# Editing a minibinder against a Peregrinibacteria acylphosphatase

The target was an acylphosphatase from Candidatus Peregrinibacteria. Its binding site comprised a stretch of helical surface and the neighbouring loops.

Target sequence: MPARQLLITGLVQGVFFRAEAKKKADALKLTGWVRNNDDGSLEMHIEGMPAALQQFEQWCQRGTQAARVEEVQAKDVPEDYGKTFVIQM

Starting minibinder, 88 residues: DEKKERLLNDLRILRSFLDKFPENDRKLLEYYIEFMERMIETGETTPTDEEMDRHNELAKAVENSEKLSEKEKEEILEKMRELGSFVQ

Computed backbone of the complex, before any changes:
């Protein structure tokens, strides 16, 4: 299935973004991961059906209520064939 | 450790703002303080769906408050972000 890597900048850490991303990804049947980068950005790998990827990426433009998303950068990446969506530390 | 002490201090600062919240929003802040304290004490970092929803409601209430100054709003939101860095 297609895979995307996302880099999300703004006030995006400390706002429950990773937990909501997991909930959203599980509902959309996406696999992959999410993590906080040391520079304050949020990084994700999402893999699944194209329509589900599009919905997830659209949600990332807003993020959580407490988030202030400035930019979502996305690119196609190779599949890693993950079985679930996990939060990485 | 120093991180835990900083987070507990953030909760103490948030608690000092309770008097500035109207009754409905005060319950949101009290609930947030309560579940964040539990997570800090137990080490659990995964919020429930209700905890996520109440956090978002609190953030919205702070942003839209007519009783908090802009400086007070930013201080509260900053402390919430620091505390939230402990949660997934």
């Amino acid at each position: 299935m297609p895979a995307r890597q996302l880099l999300i900048t703004g006030l995006v850490q400390g706002v429950f973004f990773r937990a909501e991303a997991k909930k959203k990804a599980d509902a959309l049947k996406l696999t992959g991961w999410v993590r906080n980068n040391d520079d304050g950005s949020l990084e994700m790998h999402i893999e699944g059906m194209p329509a589900a990827l599009q919905q997830f990426e659209q949600w990332c433009q807003r993020g959580t209520q407490a988030a202030r998303v400035e930019e979502v950068q996305a690119k196609d990446v190779p599949e890693d064939y993950g079985k679930t969506f996990v939060i990485q530390m | 450790d120093e991180k835990k002490e900083r987070l507990l201090n953030d909760l103490r600062i948030l608690r000092s703002f309770l008097d500035k919240f109207p009754e409905n929003d005060r319950k949101l802040l009290e609930y947030y303080i309560e579940f964040m304290e539990r997570m800090i004490e137990t080490g659990e970092t995964t919020p429930t769906d209700e905890e996520m929803d109440r956090h978002n409601e609190l953030a919205k209430a702070v942003e839209n408050s007519e009783k908090l100054s802009e400086k007070e709003k930013e201080e509260i939101l900053e402390k919430m972000r620091e505390l939230g860095s402990f949660v997934q």

Initially, binder residues Phe35, Pro47, Met52, His55 and Val87 gathered around the target's loop residue Phe16. The binder's third helix also reached target Glu20, Lys23, Gln65 and Arg68, while its tail met target Arg18 and Ala19. All structures and binding outcomes were computational estimates, and none was measured. Each round edited the parent sequence, meaning the best design up to that point.

## Round 1: Val87Leu

Against the parent sequence, Val87Leu was at a large predicted disadvantage. In the binder's tail, Val87 had rested against target Phe16 and made a backbone hydrogen bond to target Arg18. With leucine, no reliable complex emerged, suggesting little room for a longer side chain.

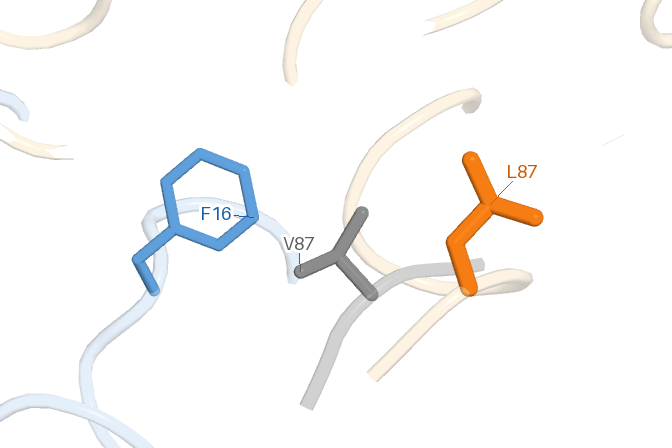
Val87Leu beside target Phe16, with the old side chain gray, the new one orange and the target residue blue. Each close-up shows one of several predicted models, with close polar atoms joined by dashes; the text counts only contacts that most of the models share.

## Round 2: Glu51Asp

Relative to the parent sequence, Glu51Asp was predicted to bind worse. Glu51, in the binder's third helix, had only grazed target Phe16, yet shortening it while keeping its charge left the binding arrangement uncertain. So marginal a contact did not explain the loss.

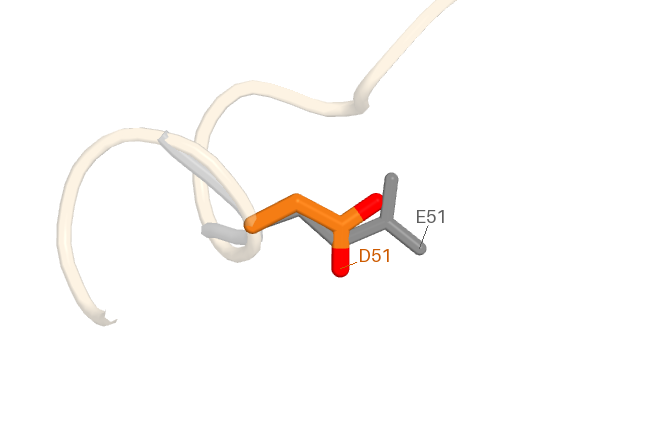
Glu51Asp, with no target residue near enough to be drawn.

## Round 3: Gln88Glu

Gln88Glu made essentially no difference to predicted binding and was not retained. The binder's last residue kept its backbone hydrogen bond with target Ala19 and its contact with target Ile87, and now also touched target Met89. A bond between backbones plausibly tolerated a similarly sized side chain.

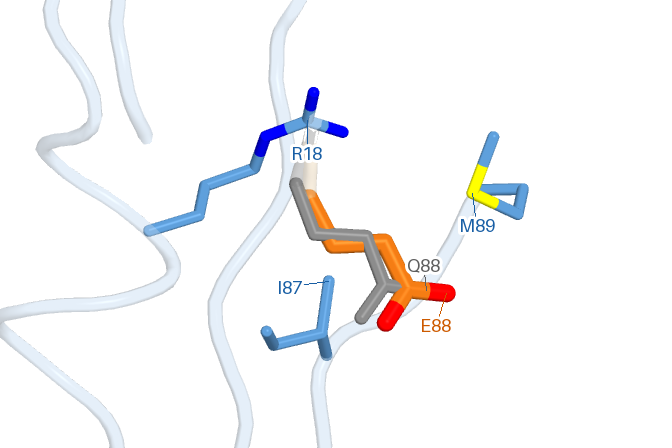
Gln88Glu with target Arg18, Ile87 and Met89.

## Round 4: Met52Leu/Ser85Asn

Met52Leu/Ser85Asn held the predicted advantage over the parent sequence, and both edits were carried forward. In the third helix, leucine preserved methionine's packing against target Phe16, Ala19 and Glu20. In the fourth, serine had scarcely reached target Gly14 and Arg18, whereas the longer asparagine hydrogen-bonded to the Gly14 backbone. Binder Asp53 also gained a salt bridge with target Lys23. Neither edit could be credited alone.

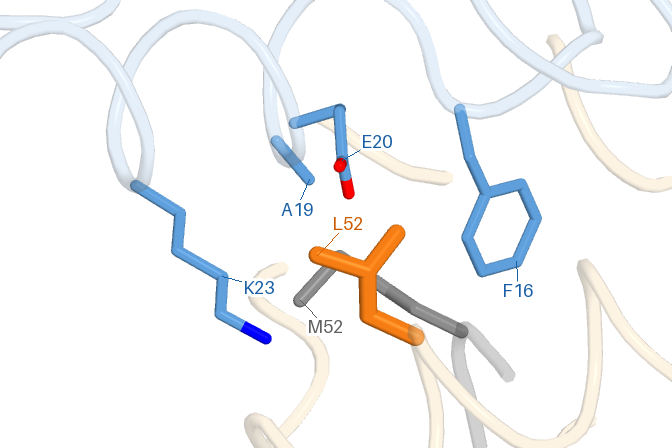
Met52Leu with target Phe16, Ala19, Glu20 and Lys23.

## Round 5: His55Tyr

His55Tyr was expected to bind worse than the parent sequence. This third-helix position kept its contacts with target Val15 and Phe16 and added Ala66. However, binder Phe35 lost its packing against target Phe16, binder Asp53 its salt bridge, and binder Val87 its backbone hydrogen bond. The larger ring may have shifted the surrounding interface.

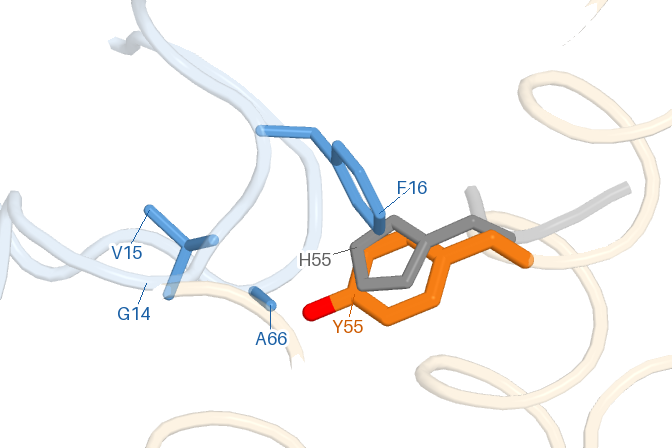
His55Tyr with target Gly14, Val15, Phe16 and Ala66.

## Round 6: Met80Gln/Gly84Ser

Met80Gln/Gly84Ser made modelled binding far worse. Both fourth-helix residues had lightly brushed target Gly14, and Gly84 also target Phe16; the variant could not be placed with confidence. Serine may have crowded the target loop, or polar glutamine may have disturbed the binder's own packing, but the edits were not separated.

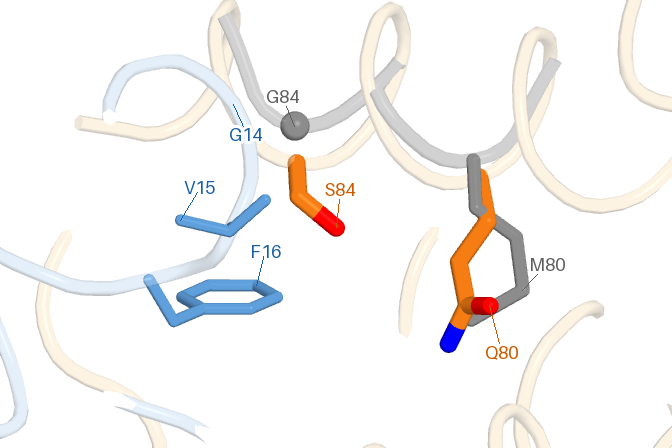
Met80Gln/Gly84Ser with target Gly14, Val15 and Phe16.

## Round 7: Phe35Val/Asn56Glu

Between Phe35Val/Asn56Glu and the parent sequence, the prediction favored the parent. In the second helix, the smaller valine lost phenylalanine's contact with target Phe16. In the third, Asn56 had only skimmed the target; glutamate packed against target Thr64 and Gln65 and hydrogen-bonded to the latter's backbone, but brought negative charge near target Glu20. Binder Met36 gained contact with target Phe16, while binder Val87 lost its hold on Phe16 and Arg18. Lost packing, repulsion or both could have been responsible.

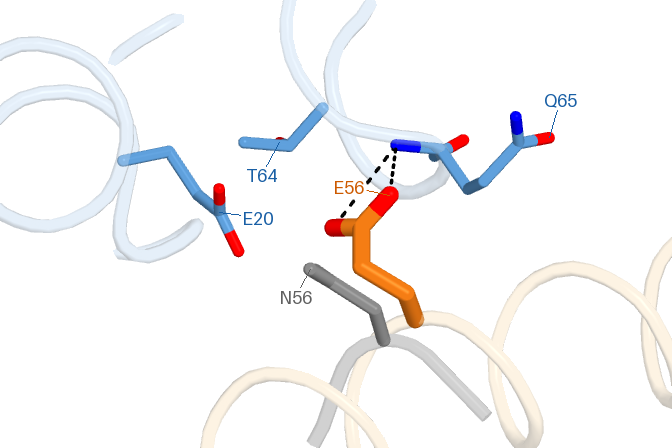
Asn56Glu with target Glu20, Thr64 and Gln65.

## Round 8: Leu52Ile

Relative to the parent sequence, Leu52Ile was predicted to bind about equally, and leucine stayed. Both isomers lay against target Phe16, Ala19 and Glu20, suggesting that this patch accepted a medium-sized aliphatic side chain with either branching pattern.

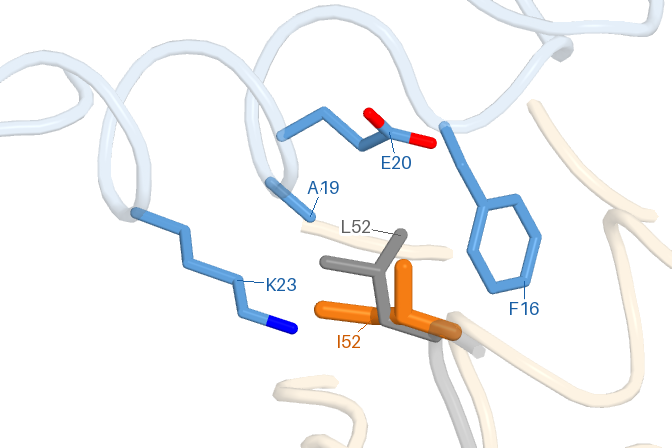
Leu52Ile with target Phe16, Ala19, Glu20 and Lys23.

## Round 9: Glu51Ile

Glu51Ile greatly weakened predicted binding. Glutamate's glancing contact with target Phe16 again offered no explanation, and the variant yielded no dependable complex. Both isoleucine and aspartate favor helices less than glutamate does, so an effect on the binder's third helix was possible.

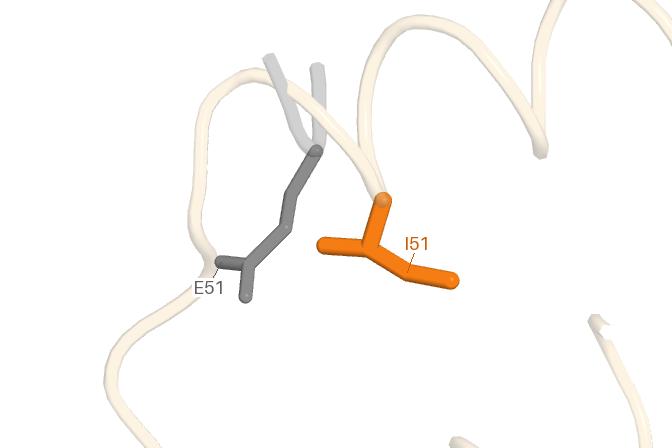
Glu51Ile, with no target residue close enough to show.

## Round 10: Asp10Ser

Against the parent sequence, Asp10Ser had the computed advantage and was carried forward. Neither side chain at this first-helix position made lasting contact with the target, and binder Gln88 lost its packing against target Ile87. The contacts therefore did not account for the gain.

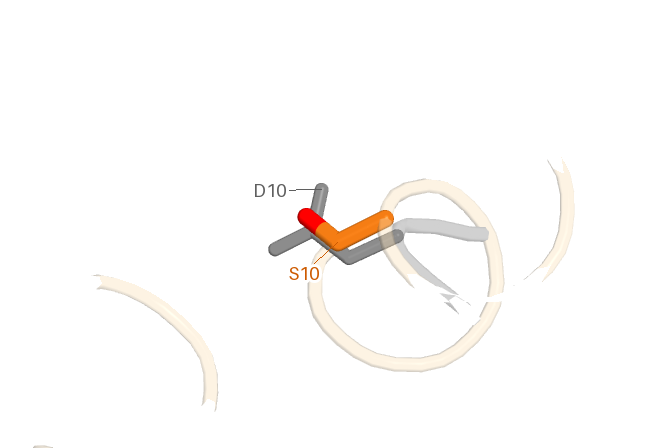
Asp10Ser, with no target residue within drawing distance.

## Round 11: Leu52Tyr

Leu52Tyr was predicted to bind far worse than the parent sequence. Leucine had fitted against target Phe16, Ala19 and Glu20, whereas tyrosine gave no convincing bound arrangement. Its rigid, hydroxyl-bearing ring was probably too bulky for a space that had accommodated methionine, leucine and isoleucine.

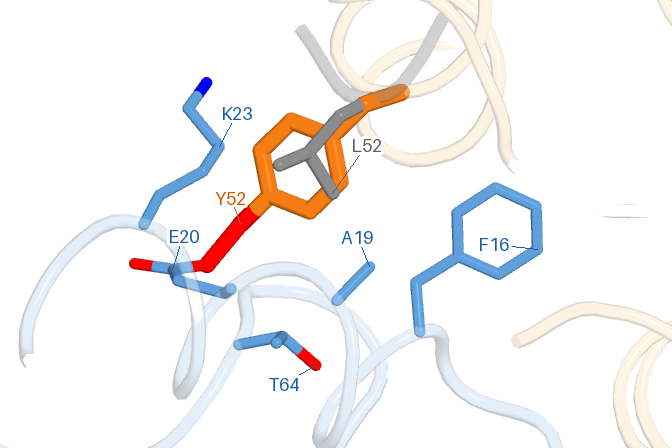
Leu52Tyr with target Phe16, Ala19, Glu20, Lys23 and Thr64.

## Round 12: His55Tyr

His55Tyr, now on the parent sequence carrying Ser10, made computed binding far worse. Tyrosine again added target Ala66 to the contacts with Val15 and Phe16, and binder Asn56 gained a hydrogen bond to target Glu20. These additions did not explain the decline, but showed that a design could gain contacts and still fare worse.

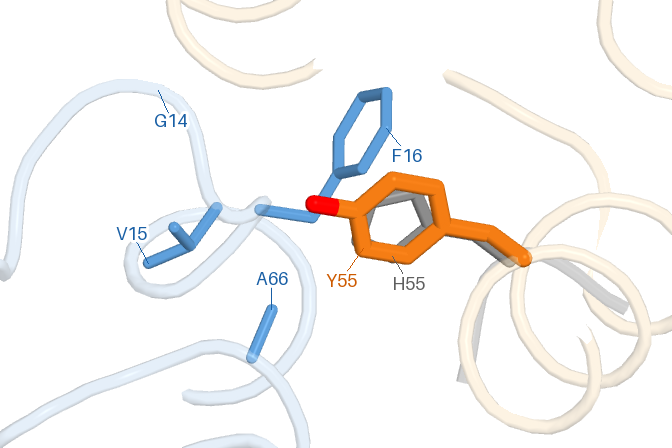
His55Tyr beside target Gly14, Val15, Phe16 and Ala66.

## Round 13: Gln88Tyr

Compared with Gln88Tyr, the parent sequence held a large predicted advantage. Its terminal glutamine touched the target only lightly. Tyrosine made backbone hydrogen bonds with target Arg18 and Ala19 and lay against Arg18, Ile87 and Met89, but binder Asn56 lost contact with target Gln65. Accommodating the ring may have unsettled the other side of the interface.

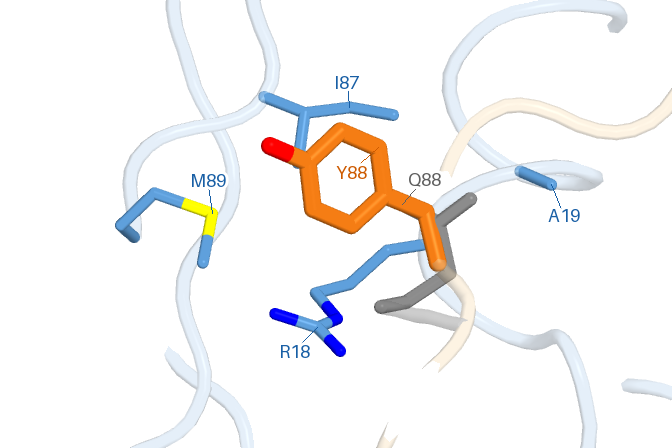
Gln88Tyr with target Arg18, Ala19, Ile87 and Met89.

## Round 14: Lys60Thr

Relative to the parent sequence, Lys60Thr was expected to bind worse. This third-helix position still touched target Gln65, but binder Asn56 no longer did. Short, β-branched threonine may have supported the local helix less well than lysine.

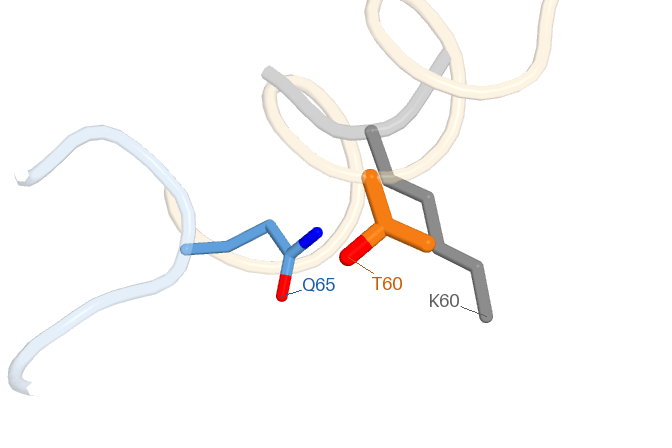
Lys60Thr with target Gln65.

## Round 15: Tyr32Phe

Tyr32Phe improved predicted binding and was carried forward. Tyrosine, in the second helix, had made no persistent target contact, whereas phenylalanine packed against target Phe16. Removing the hydroxyl plausibly let the ring join this nonpolar cluster. Binder Asp49 also gained contact with target Lys23, and binder Asn56 and Gln88 formed hydrogen bonds to the backbones of target Gln65 and Ala19, respectively.

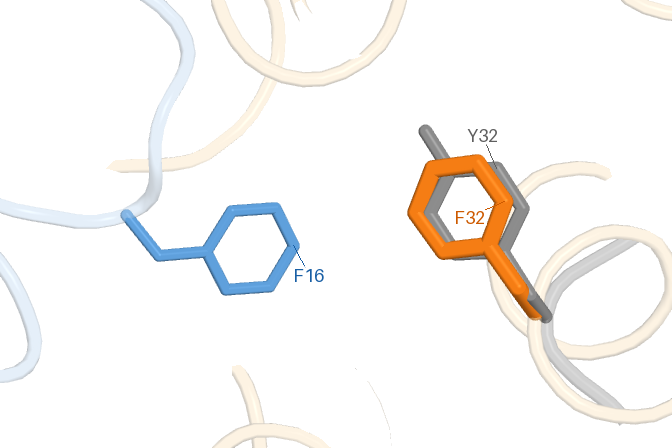
Tyr32Phe with target Phe16.

## Round 16: Pro47Tyr/Asp53Trp

Against the parent sequence, Pro47Tyr/Asp53Trp was at a large predicted disadvantage. Binder Pro47, in a loop, had nestled against target Phe16 and Ala19, while third-helix Asp53 had formed a salt bridge with target Lys23. The variant gave no trustworthy complex. Crowding or removal of the charge pair were plausible causes, though neither edit was tested alone.

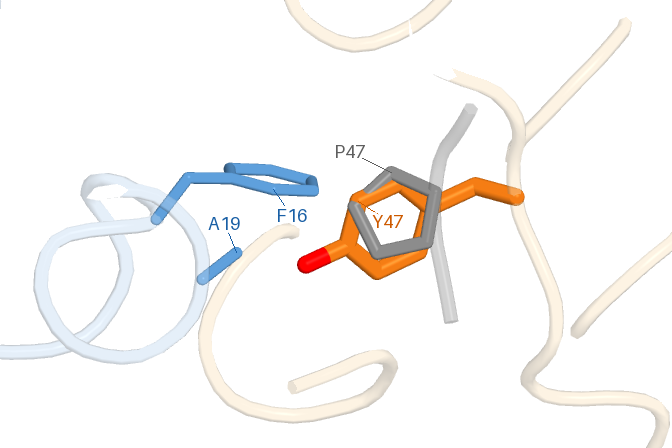
Pro47Tyr with target Phe16 and Ala19.

## The final design and the target's preferences

The best design came from round 15 and carried Asp10Ser/Tyr32Phe/Met52Leu/Ser85Asn. It was predicted to bind far better than the starting design, with a confidently modelled interface.

Final sequence: DEKKERLLNSLRILRSFLDKFPENDRKLLEYFIEFMERMIETGETTPTDEELDRHNELAKAVENSEKLSEKEKEEILEKMRELGNFVQ

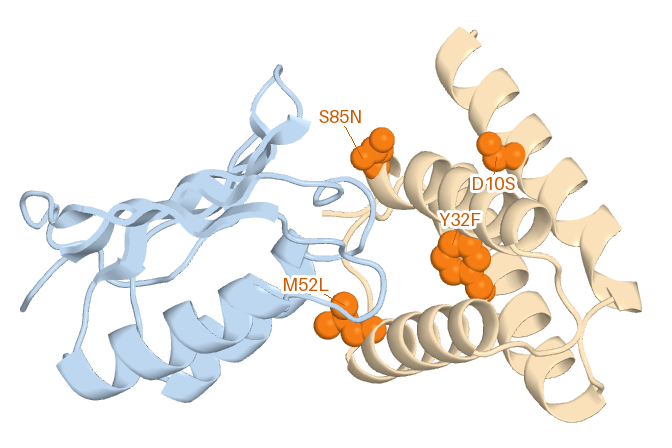
The final complex, with the target pale blue, the binder pale orange and side chains that differ from the start as orange spheres.

The predictions favored a close-fitting, largely nonpolar enclosure for target Phe16, built from binder Phe32, Phe35, Pro47, His55, Val87 and leucine or isoleucine at position 52. Polar contacts surrounded it. The amides of binder Asn85 and Asn56 engaged the backbones of target Gly14 and Gln65, and acidic binder Asp53 and Glu74 paired with target Lys23 and Arg68. Binder Ala59, Lys60 and Glu63 also met target Gln65, while the tail made backbone hydrogen bonds to target Arg18 and Ala19. Serine at binder position 10 and glutamate at 51 were preferred for reasons the contacts did not reveal.

The predictions disfavored extra bulk at the interface, particularly tyrosine at binder positions 52, 55 or 88 and leucine at 87. They also disfavored aspartate or isoleucine at 51, threonine at 60 and, as pairs, Met80Gln/Gly84Ser, Phe35Val/Asn56Glu and Pro47Tyr/Asp53Trp. Overall, they favored side chains that filled out the packing around target Phe16 without crowding it.